Biochemist: The target is small ribosomal subunit protein bS18c: MLAQKQKLAPIGINQKIDYKDIDLLKLFITEQGKILPRRATGVTVQQQRQLAKAIKRARILSLLPFVASNEL

The starting nanobody, numbered sequentially along its chain, is: EVQLVESGGGLVQAGGSLRLSCAASGFTVSRNYMGWYRQAPGKQRVVVASISPSGITSYPDSVKGRFTISRDNAKNTVYLQMNSLKPEDTAVYYCAKIENRPGLVFHWGQGTQVTVSS

Structure prediction before any mutation:
């Protein structure tokens, strides 16, 4: 049996997405720091925008890592 | 190995209360993103509560003010207190451990049936 990635949103439709909630934000980024696409997480367009904004702010404040580069 | 065992479901009249329990083993509840989901017949599974490792809780509007997620770290157990139950709350309720590995991965319990009669 192959493990399947879930398309279930782990956050409610009206849940506030706070850049300080690092545990929540980490659910939506890859190990390389890239933001997961909506098709993989099941979030709404509005939620994806809120996630992107919160993750960007957290990176600027050094609460989350920037995207890892394959150029190393 | 990760195991989640839900209990506390049953039949209750509208307006009543139930408390669901999710006993976890193979991992530490307080270090993981945990949630309660429900699935009514013919519907997709949806989140009804979540709690982060830091203790931040979240609820959809449909249950906010009626449902409360909590945990007892000494017992490695997650709870869902459900008050003011309505017939539309009838579903199988699942406890989940949620992680990013890469992509979202859910570890589910077996589910517990909650039936709310009018």
């Amino acid at each position: 049996m192959l493990a399947q990635k879930q398309k279930l949103a782990p956050i409610g439709i009206n849940q506030k997405i706070d850049y300080k909630d690092i545990d929540l934000l980490k659910l939506f980024i890859t190990e390389q720091g890239k933001i997961l696409p909506r098709r993989a997480t099941g979030v709404t367009v509005q939620q994806q925008r809120q996630l992107a904004k919160a993750i960007k702010r957290a990176r600027i404040l050094s609460l989350l890592p920037f995207v890892a580069s394959n150029e190393l | 190995e990760v195991q989640l065992v839900e209990s506390g479901g049953g039949l209750v009249q509208a307006g009543g209360s139930l408390r669901l329990s999710c006993a976890a083993s193979g991992f530490t509840v307080s270090r993981n993103y945990m949630g309660w989901y429900r699935q009514a017949p013919g519907k997709q599974r949806v989140v009804v509560a979540s709690i982060s490792p830091s203790g931040i809780t979240s609820y959809p509007d449909s249950v906010k003010g009626r449902f409360t997620i909590s945990r007892d770290n000494a017992k490695n157990t997650v709870y869902l207190q459900m008050n003011s139950l309505k017939p539309e709350d009838t579903a199988v309720y699942y406890c989940a451990k949620i992680e990013n590995r890469p992509g979202l991965v859910f570890h589910w319990g077996q589910g517990t049936q909650v039936t709310v009669s009018s």

Structural biologist: Every structure and binding outcome here is a computed prediction, with nothing measured in an assay.

Biochemist: Does the first step, N100Y, leave the target bound more firmly than the starting design does?

Structural biologist: No, less firmly, by prediction. The binder's Asn100, in CDR3, hydrogen-bonds to the backbone of target Lys26, Leu27 and Ile29 and rests against Leu27. A bulky tyrosine probably cannot reproduce that small amide's bonds, though its own placement is uncertain. The start remains the running best.

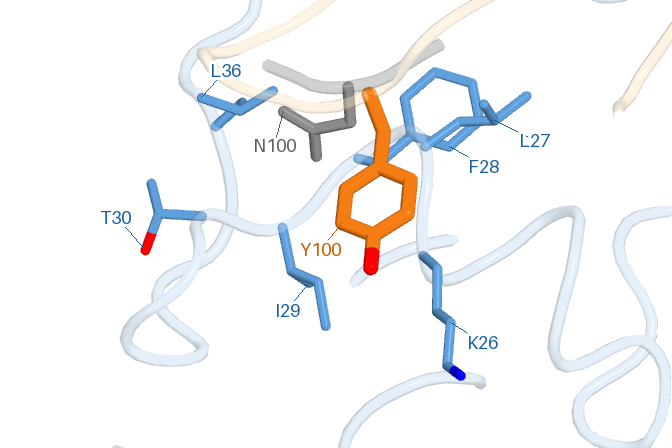
N100Y near target Lys26, Leu27 and Ile29, with the old side chain gray, the new one orange and target residues blue. These views use one predicted model apiece and draw its polar contacts as dashes; a bond that most other predictions lack is treated as absent in the text.

Biochemist: How would you characterise the effect of F106P on binding?

Structural biologist: Neutral: predicted binding is about the same, and the edit is not kept. Proline at this CDR3 position touches target Leu8 as phenylalanine does, while some contacts elsewhere rearrange. That nonpolar contact apparently needs no aromatic ring.

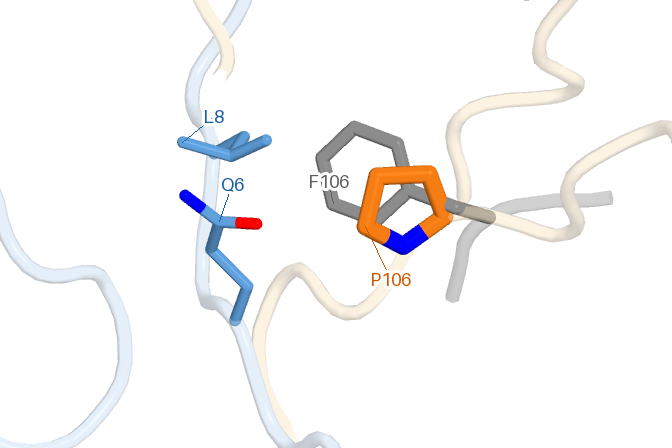
F106P beside target Gln6 and Leu8.

Biochemist: Would ordering S58N give me a better binder than I have now?

Structural biologist: Yes, a better one is predicted, and it becomes the running best. In CDR2, Asn58 still lies against target Gln15 but lacks serine's hydrogen bond to it. Meanwhile the binder's framework Tyr37 gains a hydrogen bond to the backbone of target Pro10, so the benefit may be indirect.

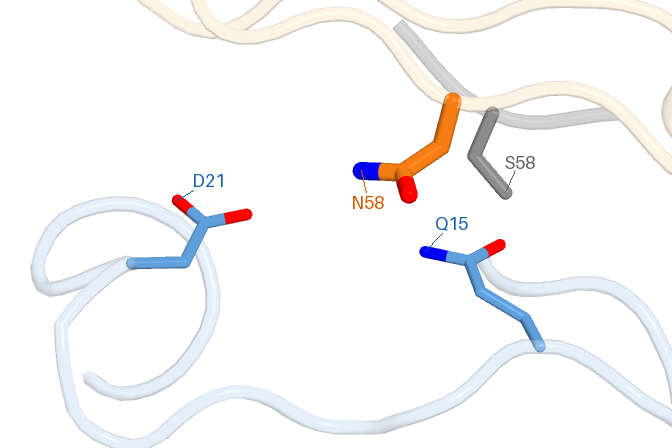
S58N beside target Gln15 and Asp21.

Biochemist: Should I expect Y33S with E99D to leave binding intact, or change it?

Structural biologist: Expect a change for the worse. Tyr33 in CDR1 covers target Leu24 and Leu27, whereas serine reaches only Leu27. Binder position 99, in CDR3, merely grazes Leu27 with either acid. Losing the ring's cover over the leucines is a plausible cause, but this step does not separate the edits.

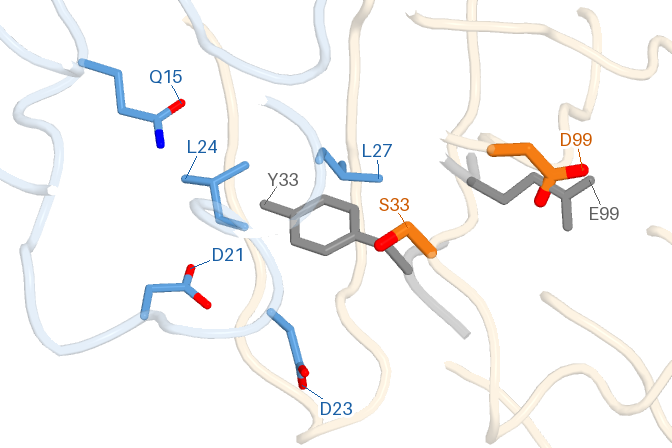
Y33S and E99D with target Asp23, Leu24 and Leu27.

Biochemist: Is P53N bad news for binding?

Structural biologist: Neither good nor bad in the prediction, so Pro53 stays. Both residues sit against target Asp23 from CDR2. Asn53 adds a hydrogen bond to it through its own backbone, with no evident benefit.

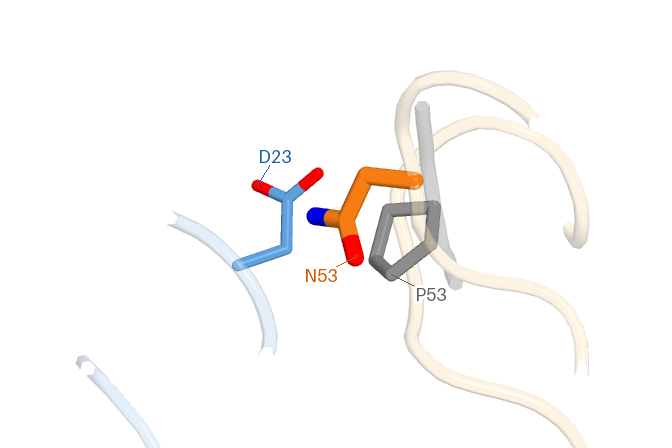
P53N beside target Asp23.

Biochemist: Do Y33Q and N100H together hold the target more firmly than the running best does?

Structural biologist: No, far less firmly, as modelled. They remove both the tyrosine ring lying on target Leu24 and Leu27 and the asparagine that bonds to the target's backbone. Neither replacement can be placed reliably, so I can only describe what is given up.

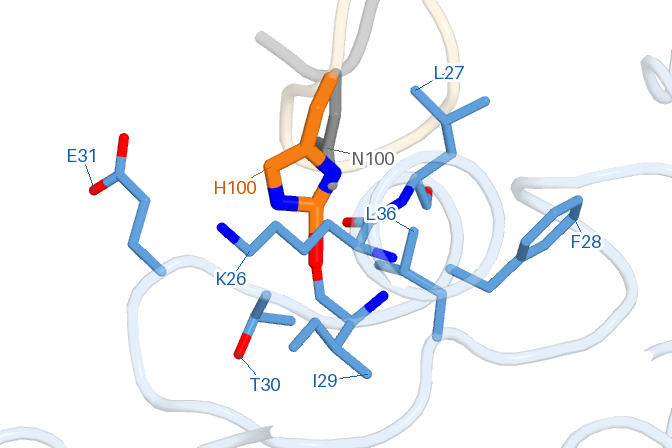
N100H near target Lys26, Leu27, Ile29 and Glu31.

Biochemist: Characterise the effect of S54G with I98G.

Structural biologist: Very unfavourable: predicted binding suffers greatly. Ser54 in CDR2 hydrogen-bonds to target Asp23 through both side chain and backbone, and Ile98 in CDR3 leans on target Leu27. Glycines offer neither hydroxyl nor hydrocarbon and may loosen both loops. Their positions are uncertain, and either edit could be responsible.

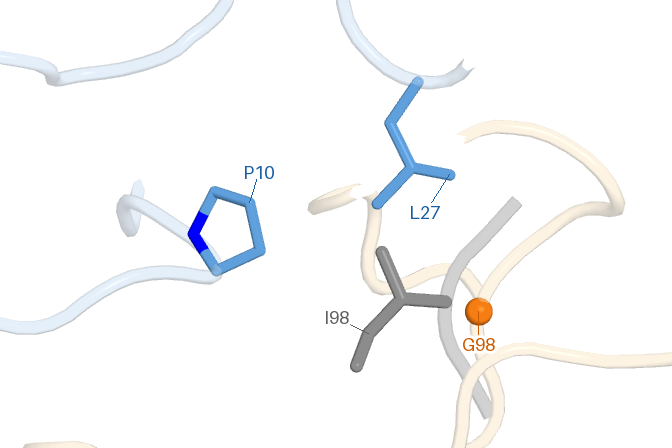
I98G, laid onto the earlier design's pose, with target Pro10 and Leu27.

Biochemist: Would Y33N plus N100I give me a better binder?

Structural biologist: No, a far worse one by prediction, with neither new residue placed confidently. At binder position 33, asparagine has little nonpolar surface to offer the target's leucines. At 100, isoleucine's side chain cannot hydrogen-bond to the target's backbone. Both mismatches may contribute.

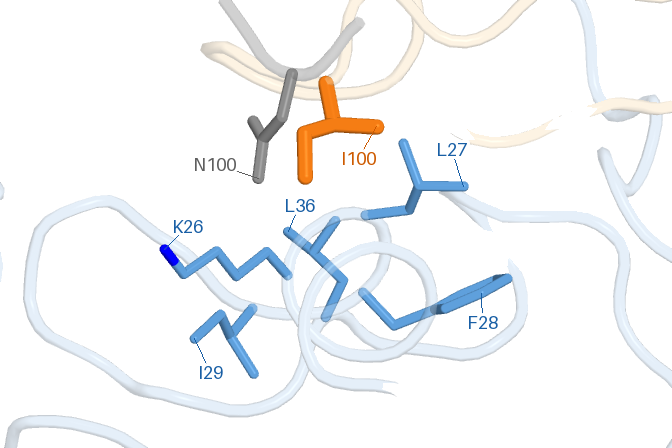
N100I near target Lys26, Leu27 and Ile29.

Biochemist: Should S52Q with N58S leave binding intact?

Structural biologist: No, modelled binding changes for the worse. Ser52 in CDR2 touches target Asp23, and glutamine also reaches Leu24, bonding to its backbone. Binder Ser58 regains its bond to target Gln15. However, binder Ser54 loses its side-chain bond to Asp23, and Ile56 loses contact with target Asp21. Glutamine may crowd the loop, but this step also undoes the helpful S58N.

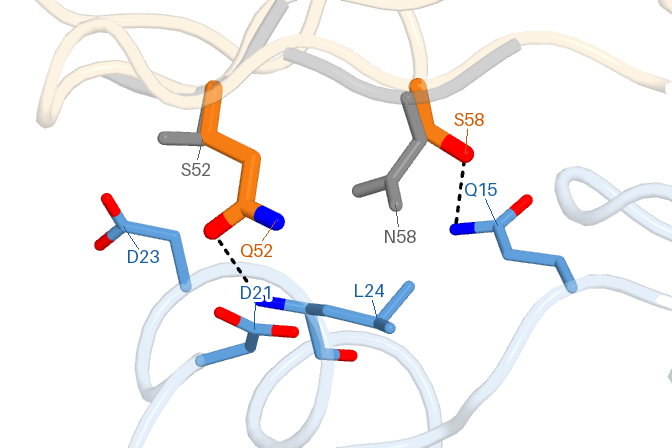
S52Q and N58S with target Gln15, Asp21, Asp23 and Leu24.

Biochemist: Is N58S combined with N100D bad news?

Structural biologist: Yes, it is bad news for predicted binding. Binder Asp100 only touches target Lys26, the backbone bonds are gone and the pose shifts, although Ser58 bonds to target Gln15. Aspartate has asparagine's shape but lacks its hydrogen-bond donor, which probably matters here. The reversal at 58 may share the blame.

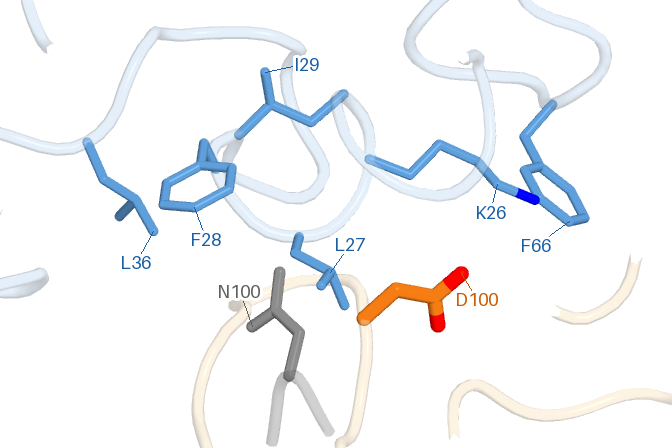
N100D near target Lys26, Leu27, Ile29 and Leu36.

Biochemist: Does N100D with L104T leave the target bound more firmly?

Structural biologist: No, less firmly, in the computation. Leu104 in CDR3 nestles among target Pro10, Leu27 and Thr41, and the shorter, more polar threonine may fill that space poorly. The binder's amide at 100 is missing too, and neither new residue has a dependable position, so the cause stays unresolved.

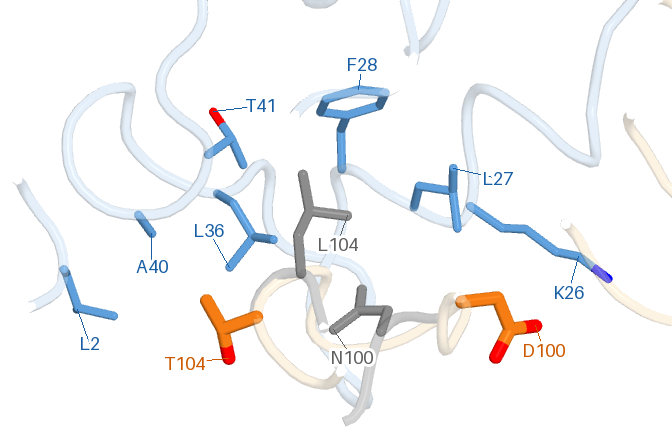
L104T and N100D with target Lys26, Leu27, Phe28 and Thr41.

Biochemist: What is the effect of S52G with I56R?

Structural biologist: Very favourable: predicted binding improves greatly, and both edits join S58N in the running best. Ile56 in CDR2 offers only hydrocarbon to target Asp21, whereas arginine forms salt bridges with Asp18 and Asp21. Binder Gly52 hardly meets target Asp23, which serine rests against. The pose shifts, bringing binder Tyr33 and Val47 onto target Pro10 and moving Tyr37's bond to the backbone of target Leu8. Charge pairing is a likely contributor, and glycine may make room, but neither is tested alone.

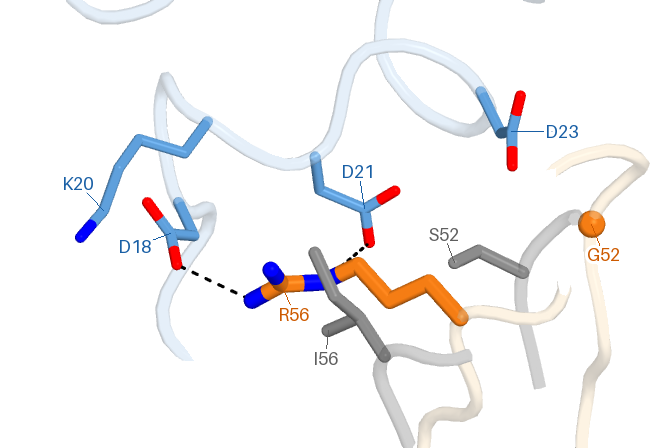
I56R and S52G with target Asp18, Lys20, Asp21 and Asp23.

Biochemist: Would ordering G55A with R56Y improve on that binder?

Structural biologist: No, it is predicted to be worse. Binder Tyr56 hydrogen-bonds to target Asp18 and lies along Asp18, Lys20 and Asp21, but a neutral ring cannot form salt bridges. Next door, Ala55 loses glycine's faint contact with target Asp23. I suspect the lost charge, although alanine could also strain the loop.

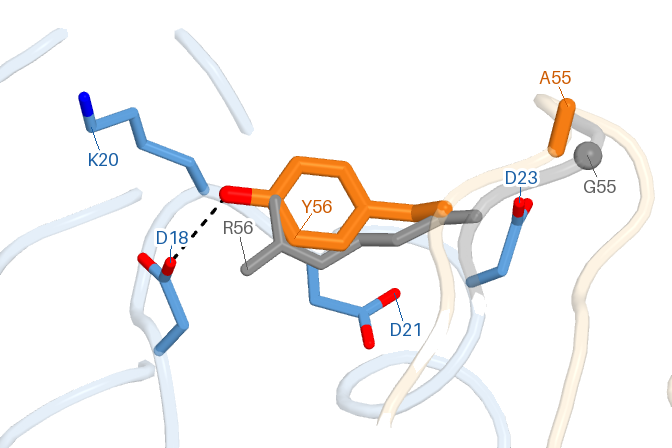
R56Y and G55A with target Asp18, Lys20, Asp21 and Asp23.

Biochemist: Should I expect G52A with H107F to change binding?

Structural biologist: Yes, expect it to be far worse. Binder Ala52 presses on target Asp23, which glycine only brushes, and in CDR3 Phe107 has no stable partner where histidine touches target Ala3. Even a methyl group might crowd CDR2, but these modest contact changes do not clearly explain so large a drop.

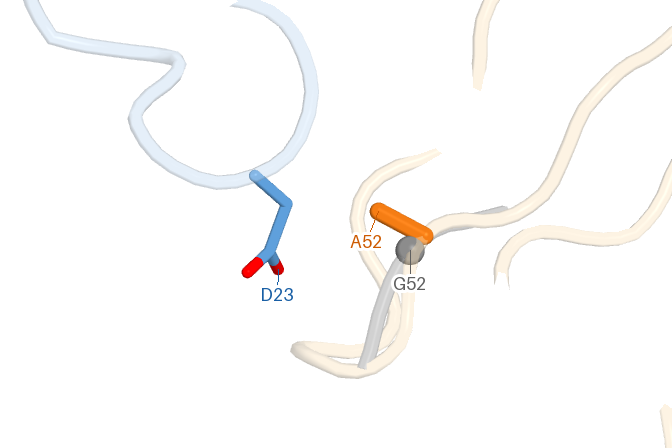
G52A beside target Asp23.

Biochemist: Is Y33A with L104Y bad news for binding?

Structural biologist: Yes, very bad news, as predicted. Binder Ala33 keeps target Leu27 but gives up Pro10, Asp23 and Leu24. Binder Tyr104 spreads onto target Leu8 and Pro10 and trades leucine's backbone bond with Ala40 for bonds to the backbone of Gln6 and Leu27. Binder Ile98 also comes away from Pro10 and Leu27. The wider reach at 104 apparently fails to offset these losses, or helps cause them.

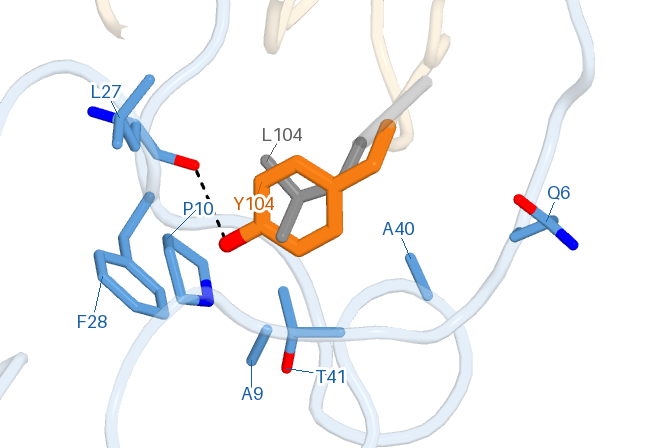
L104Y among target Gln6, Ala9, Pro10, Leu27, Phe28 and Thr41.

Biochemist: Does L104M hold the target more firmly than the running best does?

Structural biologist: No, about as firmly in the prediction, so Leu104 stays. Methionine keeps the contacts with target Ala9, Leu27 and Phe28 and the backbone bond with Ala40, exchanging Thr41 for Pro10. A nonpolar chain of similar size seems to serve equally well.

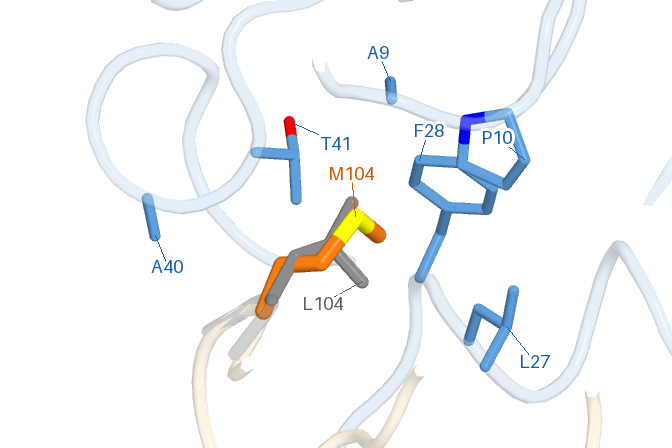
L104M among target Ala9, Pro10, Leu27, Phe28, Ala40 and Thr41.

Biochemist: How would you characterise P102G with F106I?

Structural biologist: Favourable: computed binding improves, and both CDR3 edits enter the running best. Binder Ile106 still meets target Leu8, though without Phe106's backbone bond to target Gln4. Binder Gly102 skims target Leu36, as proline does, and now Ala40 too. The contacts do not explain the gain or single out either edit.

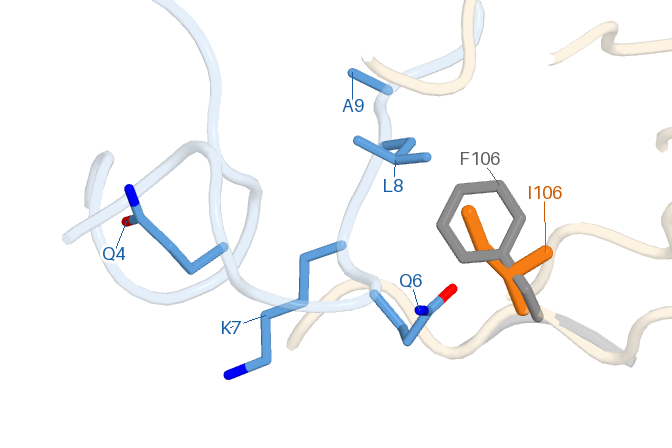
F106I beside target Gln4, Gln6 and Leu8.

Biochemist: Would ordering N100F give me a better binder than I have now?

Structural biologist: No, a far worse one is predicted, so Asn100 stays. Phenylalanine touches target Leu36 but abandons Leu27 and the hydrogen bonds to the backbone of Lys26, Leu27 and Ile29. As a lone edit, it suggests that nonpolar bulk cannot replace those bonds.

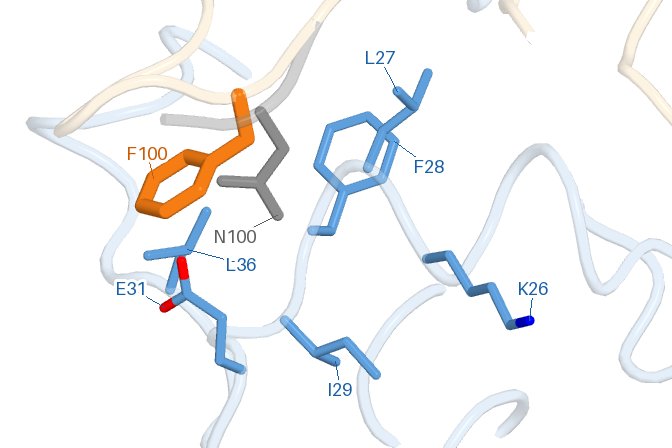
N100F near target Lys26, Leu27, Ile29 and Leu36.

Biochemist: Which design is best overall?

Structural biologist: The one carrying S52G, I56R, S58N, P102G and F106I. It is predicted to bind far better than the start, with a confidently modelled interface. Its sequence is: EVQLVESGGGLVQAGGSLRLSCAASGFTVSRNYMGWYRQAPGKQRVVVASIGPSGRTNYPDSVKGRFTISRDNAKNTVYLQMNSLKPEDTAVYYCAKIENRGGLVIHWGQGTQVTVSS

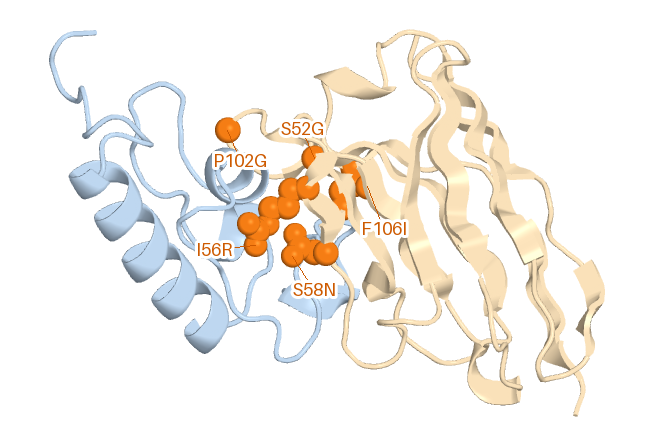
The whole final complex, with the target pale blue, the binder pale orange and side chains that differ from the start as orange spheres.

Biochemist: So what does this target want from a binder?

Structural biologist: The predictions favour a CDR2 matched to the target's acidic patch: a positive Arg56 for Asp18 and Asp21, the Ser54 hydroxyl for Asp23, and the Asn58 amide by Gln15 and Asp21. They also favour the tiny Gly52, though the evidence at 52, 54 and 56 comes only from paired edits. In CDR3 they favour Asn100 against the backbone of target Lys26, Leu27 and Ile29, since every variant replacing it fares worse.

Around these, they favour nonpolar cover: binder Tyr33 and Ile98 over target Pro10 and Leu27, leucine or methionine at 104 by target Leu27 and Phe28, and binder Ile106 with framework Tyr37 and Trp108 around target Leu8. They argue against an aromatic, aliphatic or acidic residue at 100 and, less cleanly, against shrinking 33 or 98, enlarging 52 or removing the positive charge at 56.